Our target is a bacterial STAS domain-containing protein: MTIKDDNYSIDYDAATATVYLRGVLRLNPEEYVPIVQLLEQVITLEPPLLTINLRELDFLNSSGFTTLARFVTKVNTKKTIQLQMQASSQNPWHQKSLNNFKRLMPQLQLEFI

We start from this antibody Fv, its heavy chain (HC) and light chain (LC) each numbered sequentially: VH: EVQLVQSGAEVKKPGSSVKVSCKASGYTFGKYVISWVRQAPGQGLEWMGVILIFFGITNYAQKFQGRVTITADESTSTAYMELSSLRSEDTAVYYCARLSLAHDFAIDYWGQGTLVTVSS VL: NFMLTQPHSVSESPGKTVTISCTRSSGSIGLLYIQWYQQRPGSAPTTVIYENNKRPSGVPDRFSGSIDSSSNSASLTISGLKTEDEADYYCQSWDYGTNTLVFGGGTKLTVL

The predicted pose of the binder on its target:
Amino acid sequence: MTIKDDNYSIDYDAATATVYLRGVLRLNPEEYVPIVQLLEQVITLEPPLLTINLRELDFLNSSGFTTLARFVTKVNTKKTIQLQMQASSQNPWHQKSLNNFKRLMPQLQLEFI
Amino acid sequence: EVQLVQSGAEVKKPGSSVKVSCKASGYTFGKYVISWVRQAPGQGLEWMGVILIFFGITNYAQKFQGRVTITADESTSTAYMELSSLRSEDTAVYYCARLSLAHDFAIDYWGQGTLVTVSS
Amino acid sequence: NFMLTQPHSVSESPGKTVTISCTRSSGSIGLLYIQWYQQRPGSAPTTVIYENNKRPSGVPDRFSGSIDSSSNSASLTISGLKTEDEADYYCQSWDYGTNTLVFGGGTKLTVL
Repeated sequence: MTIKDDNYSIDYDAATATVYLRGVLRLNPEEYVPIVQLLEQVITLEPPLLTINLRELDFLNSSGFTTLARFVTKVNTKKTIQLQMQASSQNPWHQKSLNNFKRLMPQLQLEFI
Repeated sequence: EVQLVQSGAEVKKPGSSVKVSCKASGYTFGKYVISWVRQAPGQGLEWMGVILIFFGITNYAQKFQGRVTITADESTSTAYMELSSLRSEDTAVYYCARLSLAHDFAIDYWGQGTLVTVSS
Repeated sequence: NFMLTQPHSVSESPGKTVTISCTRSSGSIGLLYIQWYQQRPGSAPTTVIYENNKRPSGVPDRFSGSIDSSSNSASLTISGLKTEDEADYYCQSWDYGTNTLVFGGGTKLTVL
């Protein structure tokens, strides 16, 4: 499952159960719908360990944060999915913002690499 | 038990502002999203805006952009909606509502409502 | 940017079944999650259906929700109607493209 654009990409690697978000997510209104659908499909698969790799995510607007917050919250309610989030240790907004996802899912494994 | 308790009814003059409070209890306030919805007499529900408390992100209905401010104070578990430049058309019952991200932005709890009357 | 359209009113007799529709103006209803709220006169709304067809705790199973792709609509069905079901009913969804909450116009249910 892949969504590609000149400025960003979203990929799901089924072999590693990893969703990659890359580039600049400053989306027009309709562009978030396919991303929500991709994330819903991944949740439906119920992988016992699911990784969200944000290391190459340079920018995320408020709609993007809302989309990820919804996703993390839905994973938390499933109880069957262990969620790991991989972020960049070199990106200051990752350090400042991504820890807030632990407020939605206390069991979230957040790494800064 | 989850509760959303709003401030009392207000009578306001045109051109003034109103600030309605919504005190949350029985859950972790910062974990959820608060929305404000109003209902004019005999009318349907009208969405005003939302705050994602954990990120401090707000989004407002275009109709209210520039007149509405939604805030939250995590230390008191209280959300606020302020509406400025009031006019008679703003007479309504104002509700705070908790949205569940887990349930696709469903409202799972409503405040009791606050009547704001705008009259000369 | 879509609207949700509901009939203004419906009526039915006690013990019977009523269906209230919620039609999406543009785009597919199958891409939405539809919620339903009940509002009795003088009271705040309460949630009766979420995520198309799920009931919150305490809502009777005579309330059900469904999606029909062919008519591009969601439906709230109330079986075994009781006089206390007389209320206004609103459908709602989230517009991910605009980050906004969308309500239907509301339907007045009369139980006669």

All structures and outcomes here are computer predictions, unconfirmed by experiment.

Our first mutant, HC I57M in CDR-H2, is predicted to bind better than the starting design. The isoleucine rests against target S62 and F65. Methionine keeps only S62, and HC F54 loses a backbone hydrogen bond to target N100, so the contacts don't explain the gain. This mutant becomes the running best.

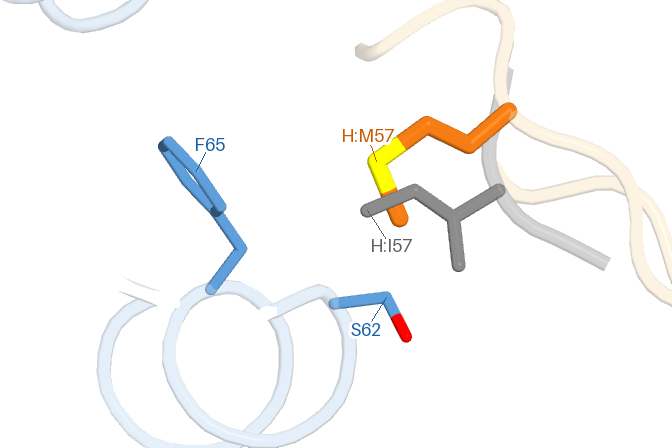
HC I57M with target S62 and F65, showing the old side chain in gray, the new in orange and target residues in blue. The close-ups each come from a single predicted structure, whose polar contacts are dashed; the text goes by what most predictions agree on, which may be fewer bonds.

Next comes LC L31G in CDR-L1, a predicted gain. Leucine lies against target E30 and V33, whereas glycine only grazes V33. HC K31 also eases away from target L104. Perhaps a greasy side chain beside the acidic E30 costs more than it contributes. We carry the glycine forward.

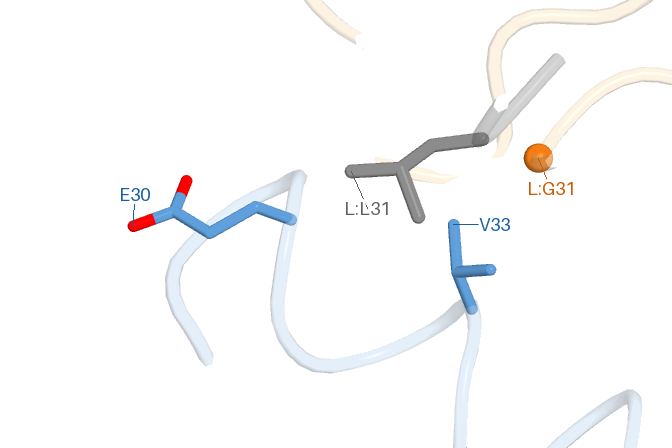
LC L31G with target E30 and V33.

In CDR-L3, LC N99P scores below the running best. Asparagine sits against target T66 and hydrogen-bonds to it. Proline, which has no hydrogen to donate, leans on target S63 instead. The missing bond is a plausible cause, although HC packing shifts too. We keep the asparagine.

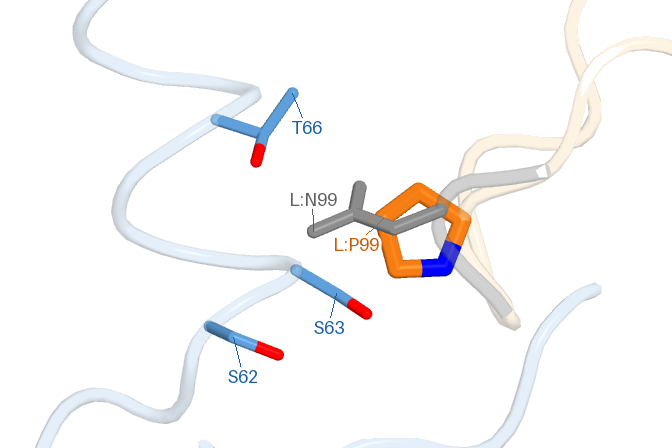
LC N99P with target S62, S63 and T66.

With HC I53N in CDR-H2, predicted binding is far weaker. Isoleucine only brushes target R103, and asparagine makes no lasting contact. Next door, though, HC F54 loses its packing against target R103 while regaining the backbone bond to target N100. The isoleucine may matter for shaping the loop, and it stays.

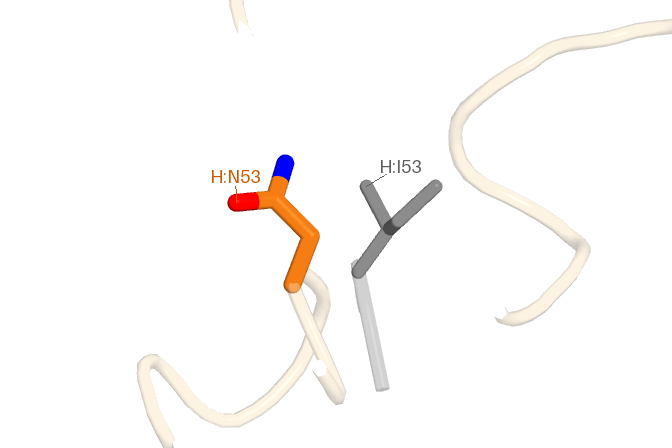
HC I53N, with no target residue near enough to show.

HC D104W, in CDR-H3, brings a large predicted loss. Aspartate forms a salt bridge with target R70, which a neutral tryptophan cannot replace. That may be the reason, but the mutant's placement is too uncertain for us to read its contacts.

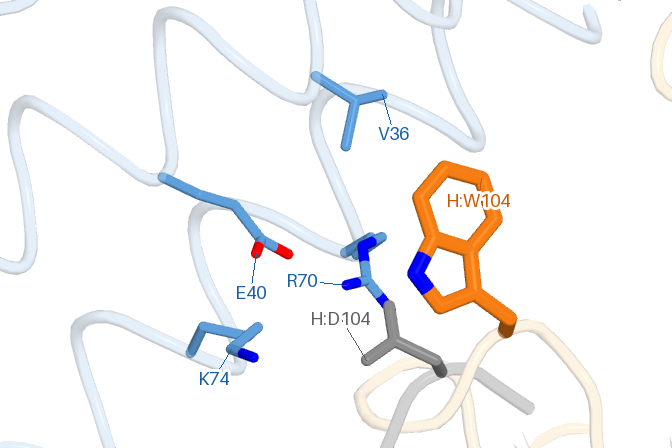
HC D104W with target V36, E40, R70 and K74.

Now take LC D95S and LC T100S together in CDR-L3: the pair scores above the running best. Neither position holds a steady contact with the target, before or after. The effect may be indirect, through loop shape or charge, and we can't credit either substitution alone. Both join the running best.

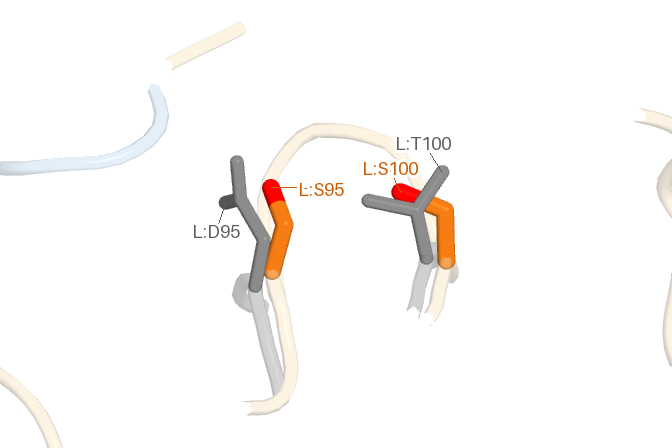
LC D95S and LC T100S, with no target residue near enough to show.

In the same loop, LC Y96N is predicted to destabilize the complex greatly. Tyrosine nestles against target Y32, V36 and R70 and hydrogen-bonds to R70. Asparagine retains only the backbone bond to target S63, and is probably too short to cover this patch.

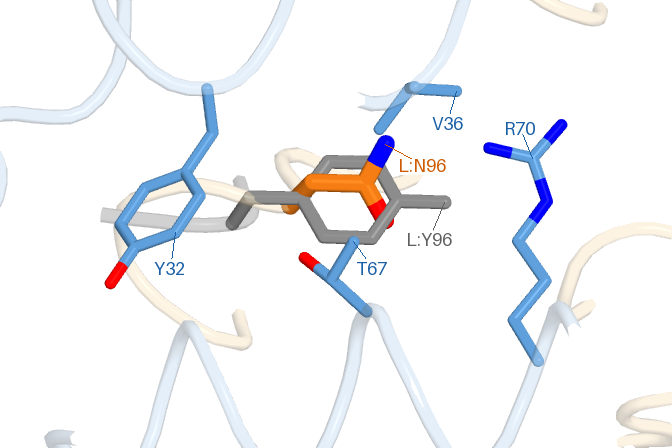
LC Y96N with target Y32, V36, T67 and R70.

HC D104W returns on the updated running best and is again predicted to bind far worse. Here aspartate forms salt bridges with target R70 and K74, despite sitting near the acidic target E40. Tryptophan trades those for packing against target V36, E40 and R70, while HC F54 and F55 lose some contact. Charge pairing seems worth more here than added surface.

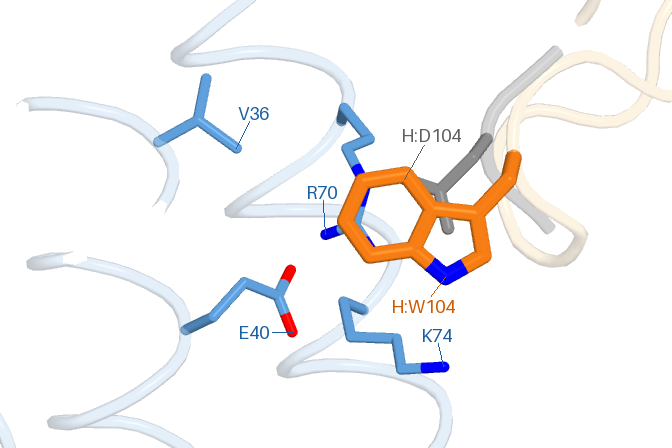
HC D104W with target V36, E40, R70 and K74.

Also in CDR-H3, HC L101W scores far below the running best. Leucine touches target R70 and T73, and tryptophan extends that to T66 and A69. But HC F54 loses its own contact with target A69, so the big ring may be crowding a neighbour. Touching more of the target need not mean fitting it better.

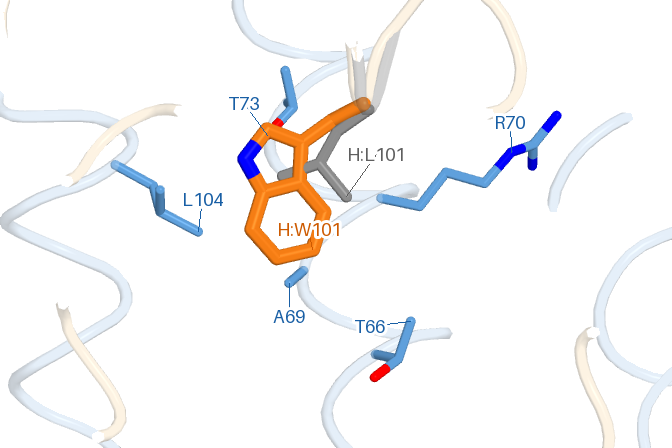
HC L101W with target T66, A69, R70, T73 and L104.

Combining HC A102L in CDR-H3 with LC G97S in CDR-L3 gives a large predicted loss. Alanine skims target T73, K74 and T77, while leucine settles against T73 and T77. Serine meets target P29, but glycine's backbone hydrogen bond to target S63 disappears. This mutant alone can't tell us which substitution is responsible, and neither is kept.

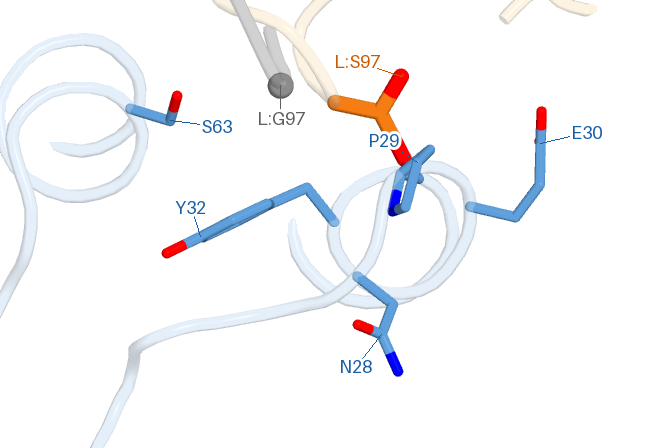
LC G97S with target N28, P29, E30, Y32 and S63.

On its own, LC G97S also makes predicted binding far weaker. This time the bond to target S63 survives, and serine presses on target N28 and P29. Elsewhere, packing is lost between HC L101 and target R70, and between LC N99 and target T66. Serine is therefore enough for the loss, perhaps because the loop needs glycine's small size or backbone freedom. The effect of HC A102L remains unknown.

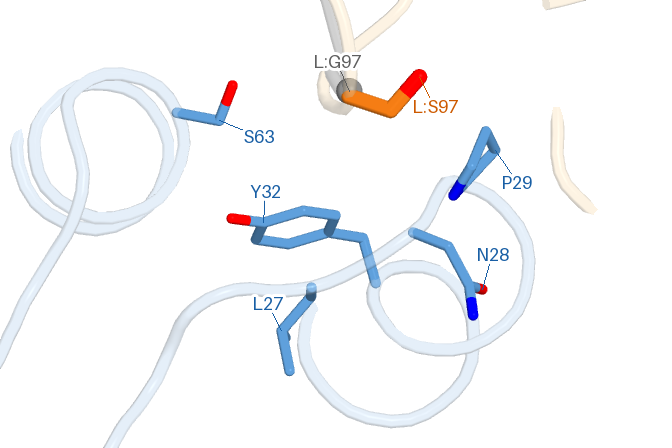
LC G97S with target L27, N28, P29, Y32 and S63.

Back in CDR-H3, HC F105E is predicted to bind far worse. Phenylalanine lies across target T66 and R70, while the glutamate mutant cannot be placed reliably. You might expect an acid to suit that arginine, but the site appears to prefer a broad nonpolar surface.

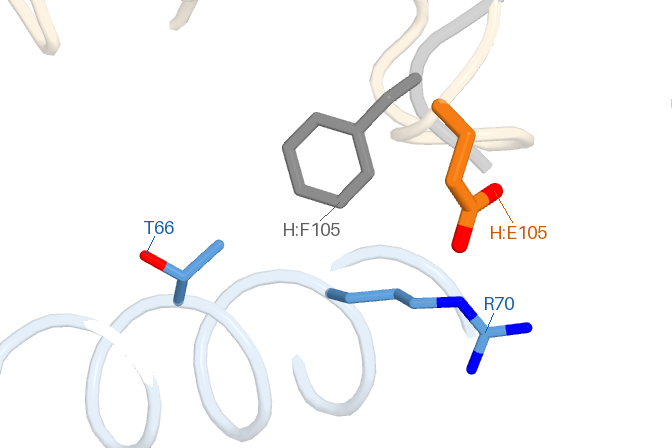
HC F105E, overlaid on the earlier design's pose, with target T66 and R70.

HC K31T, in CDR-H1, leaves predicted binding about the same. Lysine makes only glancing contact with target R103, L104 and P106, and threonine still brushes R103 and L104. HC L101 picks up target L104, to no evident benefit. The positive charge seems dispensable, but without a gain the running best keeps lysine.

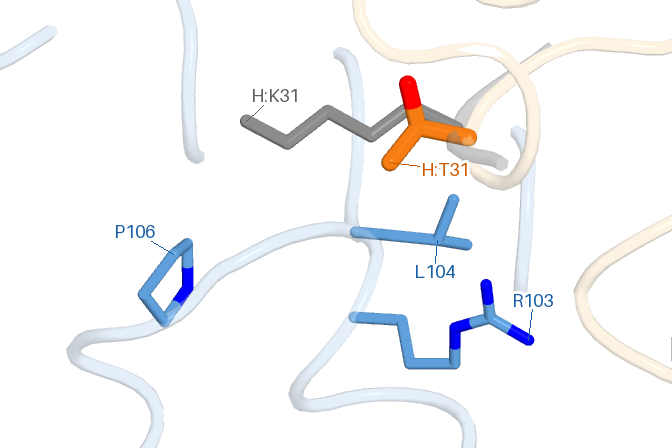
HC K31T with target R103, L104 and P106.

At the same position, HC K31G is a predicted loss. Glycine grazes the same target residues as threonine, so those contacts don't explain the difference. Possibly having no side chain leaves the loop too flexible.

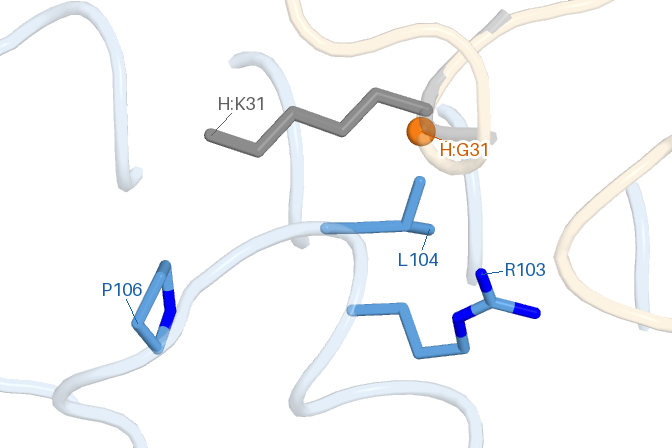
HC K31G with target R103, L104 and P106.

LC W94N with LC Y96W, both in CDR-L3, is predicted to destabilize the complex severely. Asparagine gives up the old tryptophan's contact with target T66. The new tryptophan lies against target V33, V36 and E40, losing tyrosine's contact with Y32 and its hydrogen bonds to S63 and R70. HC F55 and L101 lose packing as well. Either substitution, or both, could be responsible.

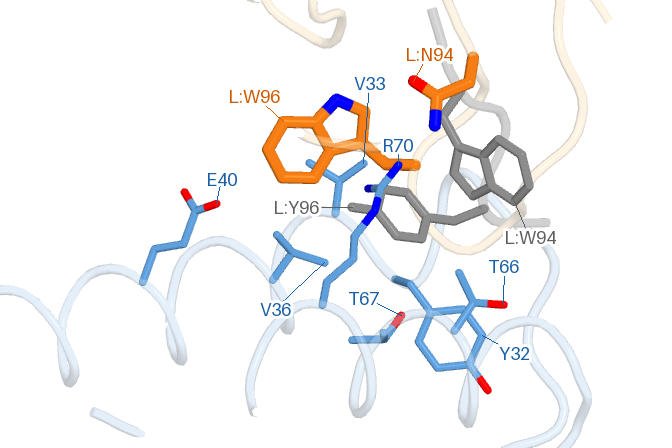
LC W94N and LC Y96W with target Y32, V33, V36, E40, T66, T67 and R70.

The best design overall therefore carries HC I57M with LC L31G, D95S and T100S. It is predicted to bind far better than the start, with moderate confidence in the modelled interface.

Here is its sequence: VH: EVQLVQSGAEVKKPGSSVKVSCKASGYTFGKYVISWVRQAPGQGLEWMGVILIFFGMTNYAQKFQGRVTITADESTSTAYMELSSLRSEDTAVYYCARLSLAHDFAIDYWGQGTLVTVSS VL: NFMLTQPHSVSESPGKTVTISCTRSSGSIGGLYIQWYQQRPGSAPTTVIYENNKRPSGVPDRFSGSIDSSSNSASLTISGLKTEDEADYYCQSWSYGTNSLVFGGGTKLTVL

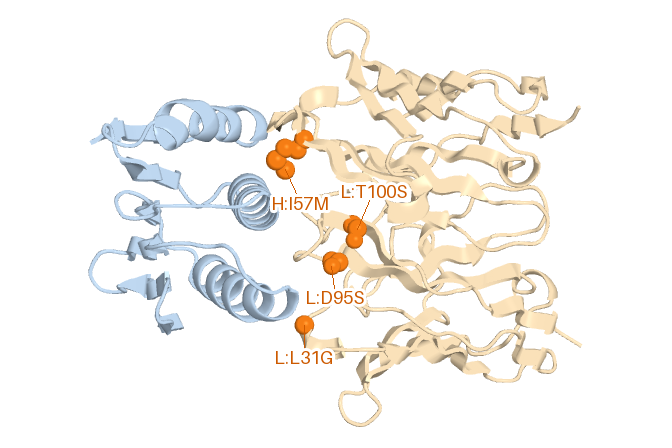
The final complex, with the target pale blue, the binder pale orange and the substituted side chains as orange spheres.

So what does this target want? The predictions favor surrounding target R70 with an acid at HC 104, which also reaches target K74, a phenylalanine at HC 105, a modest leucine at HC 101 and a tyrosine at LC 96 that both packs and hydrogen-bonds. Target T66 is met by HC L52, LC W94 and the polar LC N99. The rings of HC F54 and F55 cover the patch around target F65, A69, F101 and L104, while HC E74 pairs with target R103 and LC R24 with target E30, although no mutant tests these binder residues directly.

Around that core, the predictions favor methionine at HC 57, isoleucine at HC 53, glycine at LC 31 and LC 97, and serines together at LC 95 and LC 100. They disfavor tryptophan at HC 101 or HC 104, proline at LC 99, glycine at HC 31, and trading the rings at HC 105 or LC 96 for smaller polar side chains.